Recognition of a strand and loop surface on ribosomal protein bL21 by an antibody Fv

The target is the large ribosomal subunit protein bL21 from a Patescibacteria bacterium, a component of the bacterial ribosome; the sequence may be one domain of it: MKAVIKTGGKQYLVGENDVLVVDKLPEAEAAKVTFNEVLLTADDEGKTVTLGTPTVAEAKVEAEVVQQFKDDKLRVFKMRRRKRYRKSMGHRQDLTKIKIVSITA

The binder is an antibody Fv, a VH and a VL domain, numbered here sequentially along each chain. Its starting sequence is: VH: EVQLVESGGNLVQPGGSLRLSCEVSGFTDDINFFSWVRQAPGQGLEWLSIIWFENMIFYAESVKDRFTISRPDSKNTLYLQMNSLRAEDTGTYFCARIDLEGRFSLDVWGQGTTVTVSS VL: DIQMTQSPSSLSASVGDRVTITCQASQDLSNGLNWYQQKPGKAPKLLIYGASNLHTGVSSKFSGSGSGTHFTLTISSLQPEDIATYYCQQGGSVSFSFGGGTKVEIK

The two are predicted to dock like this:
Amino acid sequence: MKAVIKTGGKQYLVGENDVLVVDKLPEAEAAKVTFNEVLLTADDEGKTVTLGTPTVAEAKVEAEVVQQFKDDKLRVFKMRRRKRYRKSMGHRQDLTKIKIVSITA
Amino acid sequence: EVQLVESGGNLVQPGGSLRLSCEVSGFTDDINFFSWVRQAPGQGLEWLSIIWFENMIFYAESVKDRFTISRPDSKNTLYLQMNSLRAEDTGTYFCARIDLEGRFSLDVWGQGTTVTVSS
Amino acid sequence: DIQMTQSPSSLSASVGDRVTITCQASQDLSNGLNWYQQKPGKAPKLLIYGASNLHTGVSSKFSGSGSGTHFTLTISSLQPEDIATYYCQQGGSVSFSFGGGTKVEIK
């Protein structure tokens, strides 16, 4: 079973037992998280596909929080007043690693 | 912002083959889905194919077994391999992005590439 | 496959007229019907998604209604820039389909 979920304003393709990184979730490490915004589900062979209207009714994806961490891949370029130098600043984005436990359609 | 540019349209003879490309550019940190749509001269739009996941590929009956959609880069380039071409395959070929939250509407389109199948 | 029947195939109306285009589906789509405008030589442009939702940047002169198997697109006041062909499209199955189109002209 595969699904497309929406969380944090972004869409993710997930399957059972997948490990992925999403924008920060409020739950603590080892906590369970349920995603109810499921936009599409499909069997593993792609023969049965259910399209959301905009979500798939009664569908949910359960996950477990593996890690809460910060990442600094996002760089905000800050321009100082016109003088003798430029300065760049990193921005650390809060992220959550999750493991998909089950997908229920 | 996602931009789509089709290429590879050409003049070919019946029974020939052609490979169309769709270059995807812009901000794409979300998963994105794309479709091929064609339009014969003076005619309406005809949906052709979608690739949802690696093994979730669907075709219009009119092109099934002759056309193959693929996405080897998974992100940046969508292909349509067209084999056993016929005169009725003549038209403009578009790629378009599917908006899942917008009820699977096609919210971004390329400008199209023209295929002519003629002897 | 879901068959889409669009009517009329063409129409001619005066500037300022209210124009209504219809689309029927062979199966229940709920609200899974989208509308497009295509001007000659151009790619189609999304107008309405999910039967009644205005796509970002589209004029509020366009409105959509319906659910199930019967849907309408309305242009509240036809203007010269609205000369185009209009298409409905079902997004209710994994294999999409379009209506045959409605060519809109001004008298």

The structures and binding effects described here are plausible, but they are computed, not measured.

The site is mostly a greasy patch on the target's strands, formed by V4, L13, L39, L40, A42, V49 and L51. Polar groups border it: K2, K6, Q11 and Y12 on the strands, then the loops D43 to G46 and G52 to P54. In the starting model VH does most of the work. From its second loop, W52, F53, M56 and F58 cover the patch; from its third, L100 sits on V4 and L39, F104 covers L51, and E101 forms a salt bridge with K6 and a hydrogen bond to Q11. VL adds mainly V94, against V49. Each round below mutates the running best, the best design so far.

The first round combines VH L100Q with VL S93N and V94D. L100 lies against V4 and L39, V94 against V49, and S93 only grazes L51. Predicted affinity is far lower, and the running best stays. The model gives no dependable contacts for the new residues. A likely reason is that polar Q100 and charged D94 suit a greasy surface poorly, though the three mutations cannot be separated.

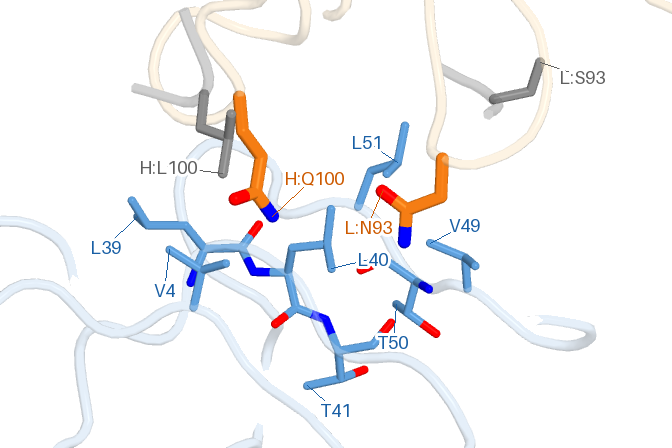
VH L100Q and VL S93N laid onto the earlier design's pose, with the old side chains gray, the new ones orange and target residues including V4, L39 and L51 blue. These views use one predicted model apiece and draw its polar contacts as dashes; some don't hold up in repeat predictions, and the text doesn't count them.

The second round is a single mutation in the first VL loop, N31S. N31 has no steady contact with the target. The calculation sees about the same binding, so the mutation is not kept. S31 also makes no steady contact, which fits the flat result; small shifts among VH contacts elsewhere seem to carry little weight.

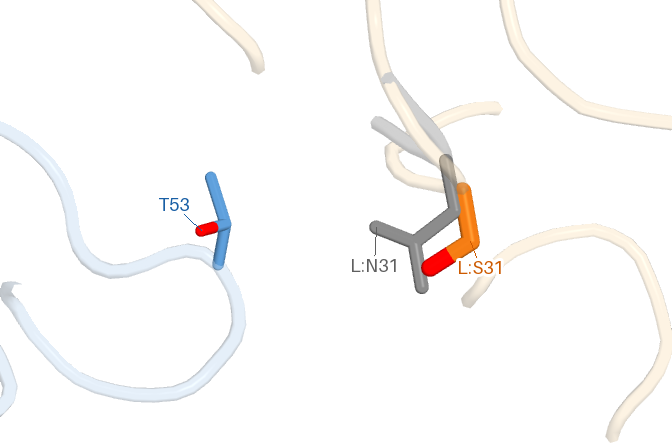
VL N31S near T53 of the target.

The third round changes three VH residues: F53Y, M56Y and F104L. F53 covers K2, V4, L13 and L40; M56 touches A42, G46 and V49; F104 rests on L51. The set is expected to hurt binding and is dropped. The modelled pose shifts. Y53 keeps L13 and bonds to the backbone of Q11, Y56 touches L13 and A42, and L104 stays on L51, while F33 loses V4. The added hydroxyls may sit less comfortably on a greasy patch, but no single mutation can be blamed.

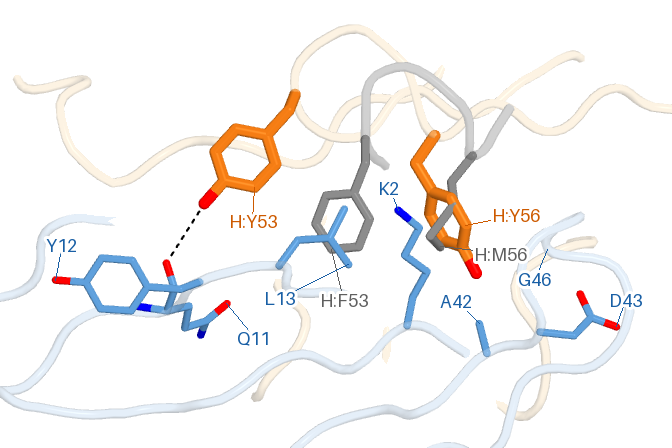
VH M56Y and F53Y, with the old binder laid onto the new pose, beside target residues including K2, Q11, L13 and A42.

The fourth round tests position 53 alone, with VH F53L replacing the same broad aromatic contact. The model calls it roughly even, and F53 stays. L53 touches only K2 and L13, yet W52 gains L51, which may offset the loss. Leucine is still greasy, so the character of the contact survives even as its area shrinks.

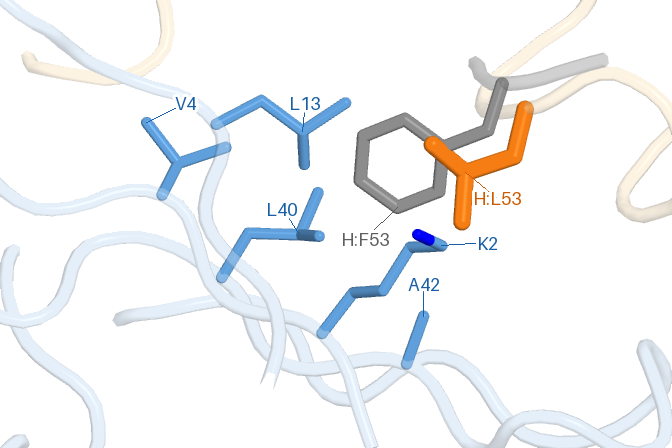
VH F53L over target residues K2, V4, L13, L40 and A42.

The fifth round joins three VH mutations: N32L in the first loop, E54D in the second and R103Y in the third. Only R103 has a steady contact, with T53. The trio is predicted to stabilize the complex, and all three are carried forward. Y103 now covers both T53 and P54, a reasonable match between an aromatic ring and a proline. Residues 32 and 54 still have no steady contact, although the neighboring first loop gains touches to K10 and Q11. The credit belongs to the set.

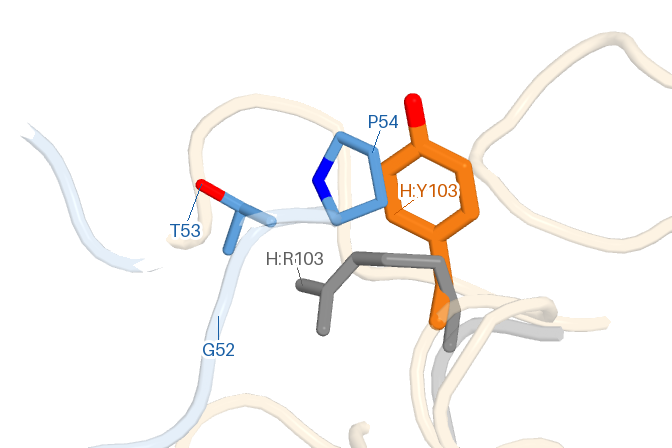
VH R103Y beside G52, T53 and P54 of the target.

The sixth round pairs VH D30G with VL G91R and F96P. D30 touches Q11, while G91 and F96 only brush L51. Binding is less likely, by the model, and the running best is unchanged. R91 does gain a hydrogen bond to the backbone of G52, but G30 hardly reaches Q11, and contacts to K10 and P54 disappear. One new polar bond apparently does not pay for what is lost around it.

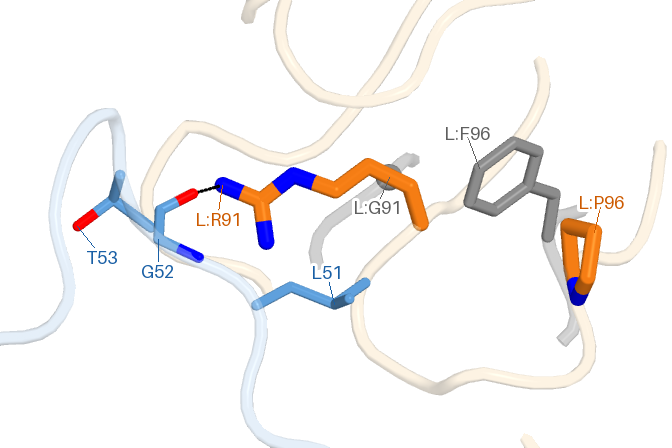
VL G91R and F96P near L51, G52 and T53 of the target.

The seventh round makes three VH mutations: I31M, L100F and E101Q. I31 touches Q11 and Y12 and bonds to Q11 through its own backbone; L100 covers V4 and L39; E101 holds K6 by a salt bridge and also bonds to Q11. The calculation strongly disfavors the combination, which is discarded. No reliable contacts emerge for the new residues. Glutamine carries no charge, so the salt bridge to K6 cannot form, a probable part of the cost.

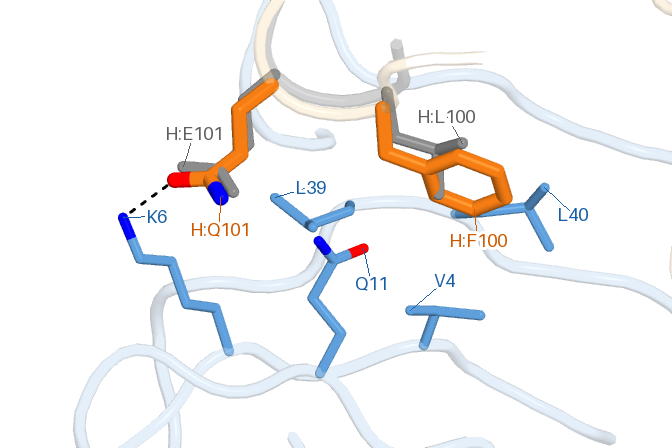
VH L100F and E101Q facing V4, K6, Q11, L39 and L40 of the target.

The eighth round takes VH I98V with VL L29I and V94P. I98 and L29 have no steady contact, and V94 lies on V49. Predicted affinity is higher, and all three mutations join the running best. P94 keeps the V49 contact, I29 lightly meets T53, and V98 still touches nothing steadily. Proline's rigidity may help hold the third VL loop in place, but the contacts alone do not explain the gain.

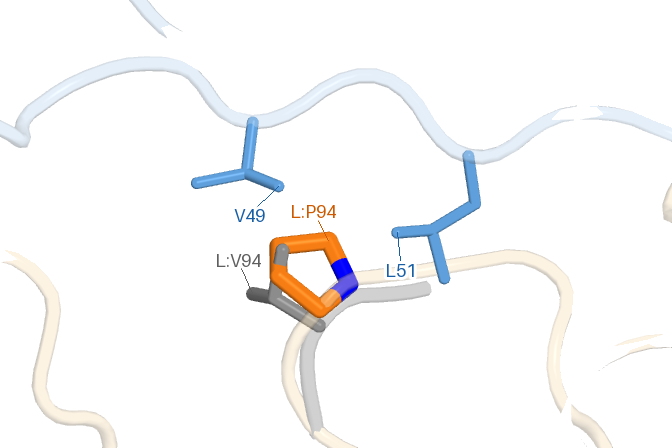
VL V94P beside V49 and L51 of the target.

The ninth round brings VH N55H and L100F together with VL G91V. N55 lightly meets K2 and D44, L100 covers V4 and L39, and G91 grazes L51. The model expects much weaker binding, and the set is rejected. F100 actually touches more, reaching Q11 and L40 as well, but F33 loses V4, F53 loses L40 and M56 loses A42. The larger ring may crowd its neighbors off the patch.

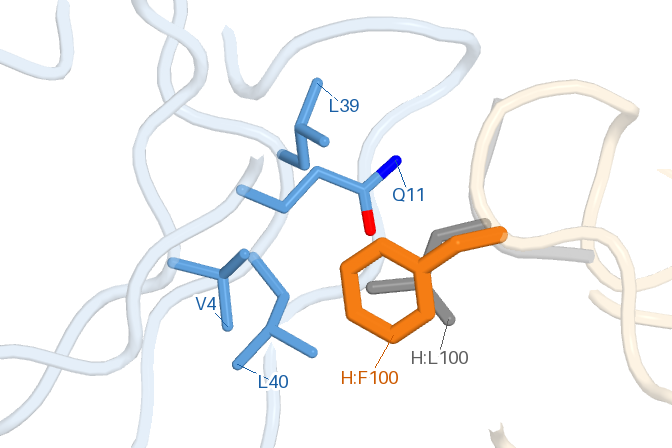
VH L100F over V4, Q11, L39 and L40 of the target.

The tenth round again includes VH L100F, now with D29G and F58L, also in VH. D29 only brushes K10, F58 rests on V49, and L100 has its usual pair, V4 and L39. The trio is predicted to destabilize the complex badly, and nothing is kept. F100 adds Q11, but L58 lets go of V49 and F33 again loses V4. The shorter side chain at 58 probably fails to fill the space over V49.

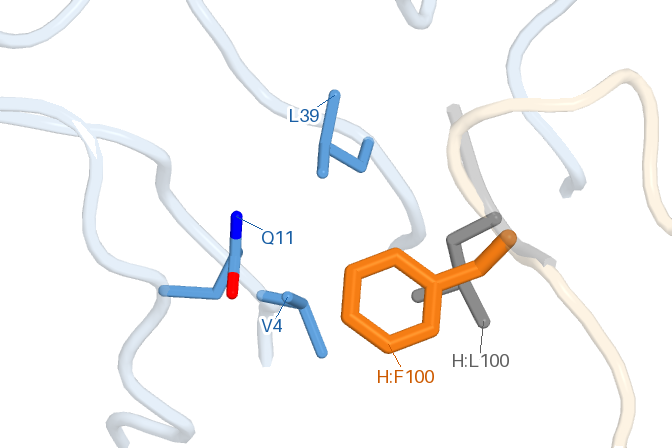
VH L100F beside V4, Q11 and L39 of the target.

The eleventh round combines VH N55R and F104D with VL G92N. F104 covers L40, L51 and G52; N55 and G92 make only light contacts, with K2 and D44 and with L51. Predicted affinity drops sharply, so the running best holds. The new contacts cannot be modelled with confidence. Putting a charged aspartate where a ring covered leucines is the most obvious liability, though R55 beside K2 may also repel.

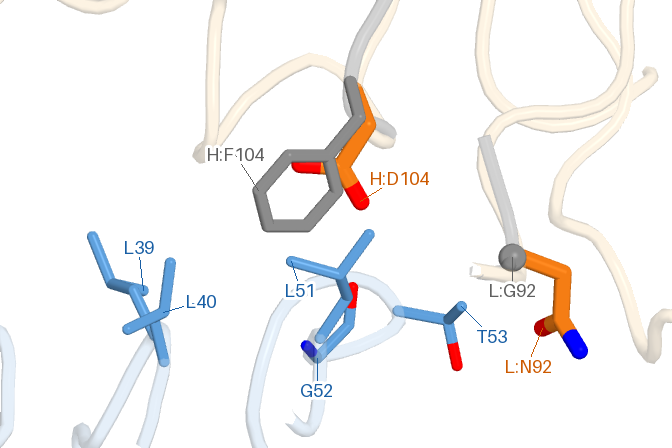
VH F104D and VL G92N near L39, L40, L51, G52 and T53 of the target.

The twelfth round sets VH Y103V alongside VL I29V and S93T. Y103 covers T53 and P54, I29 lightly meets T53, and S93 grazes L51. By the calculation there is little to choose between the designs, and the mutations are left out. V103 keeps T53 but gives up P54, while N31 of VL gains a hydrogen bond to the backbone of T53 and P94 gains L51. These gains may balance the loss.

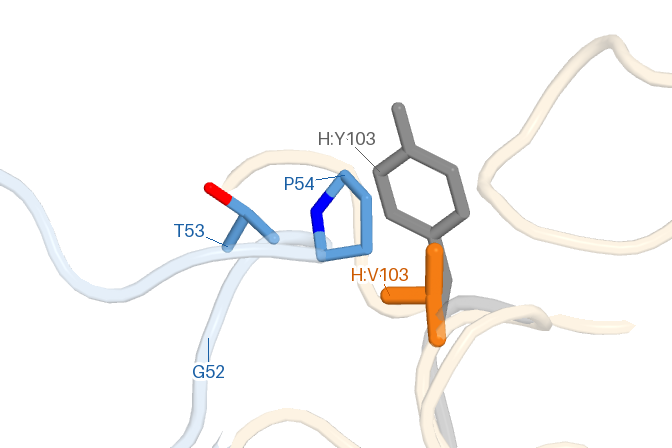
VH Y103V beside G52, T53 and P54 of the target.

The thirteenth round is VL S30E alone, at a first-loop residue that rests on T53. The model predicts essentially unchanged binding, and S30 remains. E30 keeps the contact and adds a hydrogen bond to T53. A bond at the polar edge of the site, perhaps shared with water, need not add much.

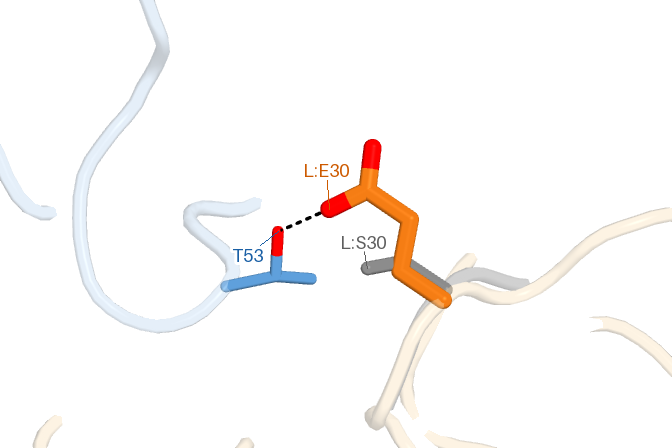
VL S30E beside T53 of the target.

The fourteenth round returns to VH 53 with F53P alone. In the current running best, F53 covers L13, L40 and A42. The mutation is favored by the calculation and is kept. P53 touches only L13, but its neighbors rearrange: I31 gains V4, F33 gains L40 and W52 gains A42, while M56 gives up A42 and V49. A plausible reading is that the smaller residue makes room for these side chains to settle on the patch.

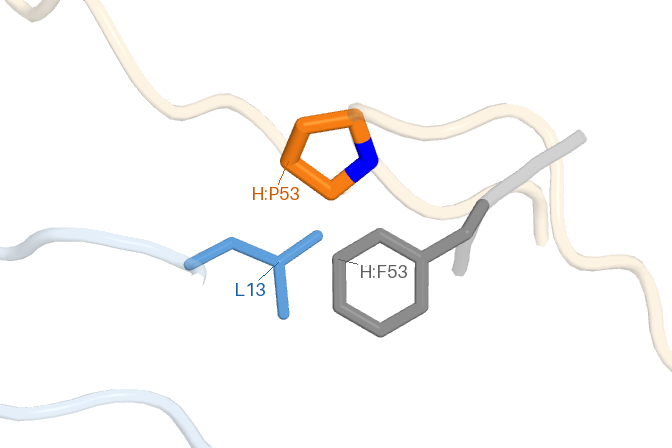
VH F53P near L13 of the target, with the old binder laid onto the new pose.

The fifteenth round rewrites the tip of the third VL loop: G91S, G92Y and S93D. All three old residues merely graze L51. The set is expected to hurt, and the loop stays as it was. The new residues do no more than graze L51 either, while in VH, I31 and F33 lose V4 and D54 loses its touch on K2. Aspartate beside a leucine is a poor match, but the mutations are not separable.

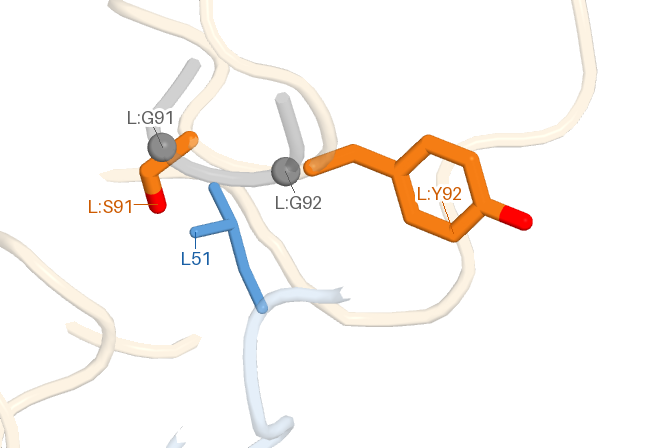
VL G91S and G92Y beside L51 of the target.

The sixteenth round combines VH D29E with VL S30E and G92Y. D29 has no steady contact, S30 rests on T53 and G92 grazes L51. The complex is predicted to be more stable, and all three are carried forward. E30 bonds to T53, and Y92 now lies on T53 instead of merely grazing L51; E29 remains without steady contact. Since S30E alone changes little, the gain probably needs one or both of its companions.

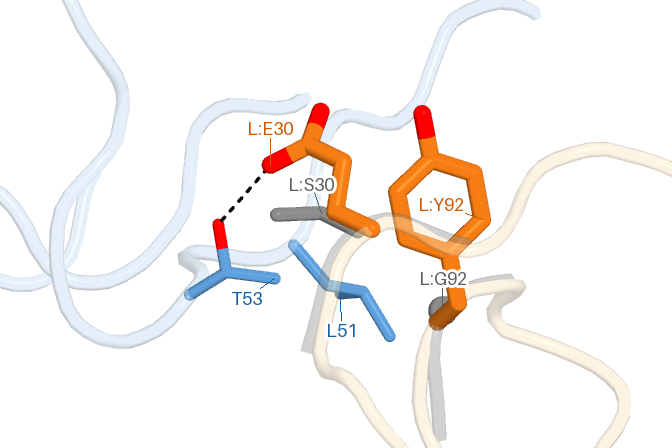
VL G92Y and S30E near L51 and T53 of the target.

The seventeenth round joins VH F33Y and P53L with VL P94L. F33 covers V4 and L40, P53 touches L13, and P94 lies on V49 and L51. Binding is far less likely, by the model, and the mutations are refused. L94 keeps both its contacts, but Y33 trades its greasy ones for a hydrogen bond to Q11, L53 hardly meets L13, and D54 loses a salt bridge with K2. Exchanging greasy cover for a polar bond looks costly here.

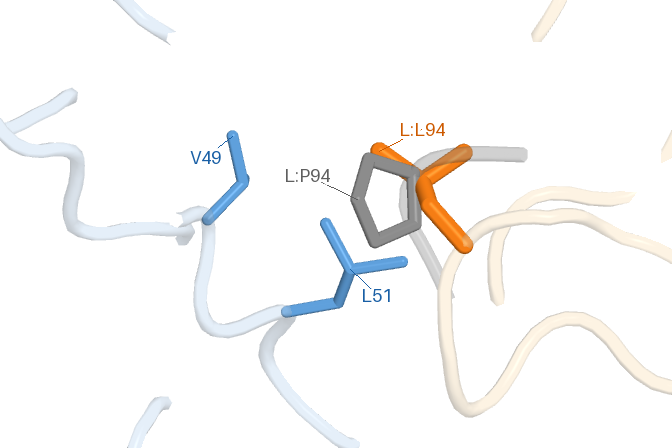
VL P94L beside V49 and L51 of the target.

The overall best is therefore the design from the sixteenth round, whose predicted affinity is far higher than the starting design's. Its sequence is: VH: EVQLVESGGNLVQPGGSLRLSCEVSGFTEDILFFSWVRQAPGQGLEWLSIIWPDNMIFYAESVKDRFTISRPDSKNTLYLQMNSLRAEDTGTYFCARVDLEGYFSLDVWGQGTTVTVSS VL: DIQMTQSPSSLSASVGDRVTITCQASQDIENGLNWYQQKPGKAPKLLIYGASNLHTGVSSKFSGSGSGTHFTLTISSLQPEDIATYYCQQGYSPSFSFGGGTKVEIK

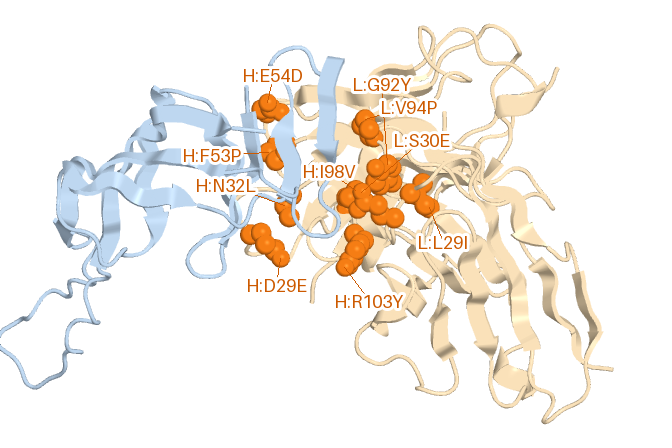
The whole final complex, target pale blue and binder pale orange, with the side chains that differ from the start as orange spheres.

What this target wants, as far as the predictions go, is a greasy center with charges placed at its rim. In VH, the predictions favor F33, W52, L100 and F104 over V4, L39, L40 and L51, with F58 on V49. At 100, both glutamine and the larger phenylalanine appear only in rounds that fare far worse, though never alone. At 53, compact proline is the clearest lesson, since it improves on phenylalanine by itself, whereas leucine merely equals phenylalanine.

At the rim, acids suit the target's lysines: E101 pairs with K6 and D54 with K2. Near T53 and P54, Y103 serves well, though valine does about as well in company. In VL, P94 suits V49 and L51, E30 is harmless alone, and Y92 appears in both a better and a worse set, so its value depends on its surroundings. The predictions advise against polar or charged residues over the greasy center, and against counting contacts as proof: several mutations gain a touch or a bond while the design as a whole is expected to bind less well.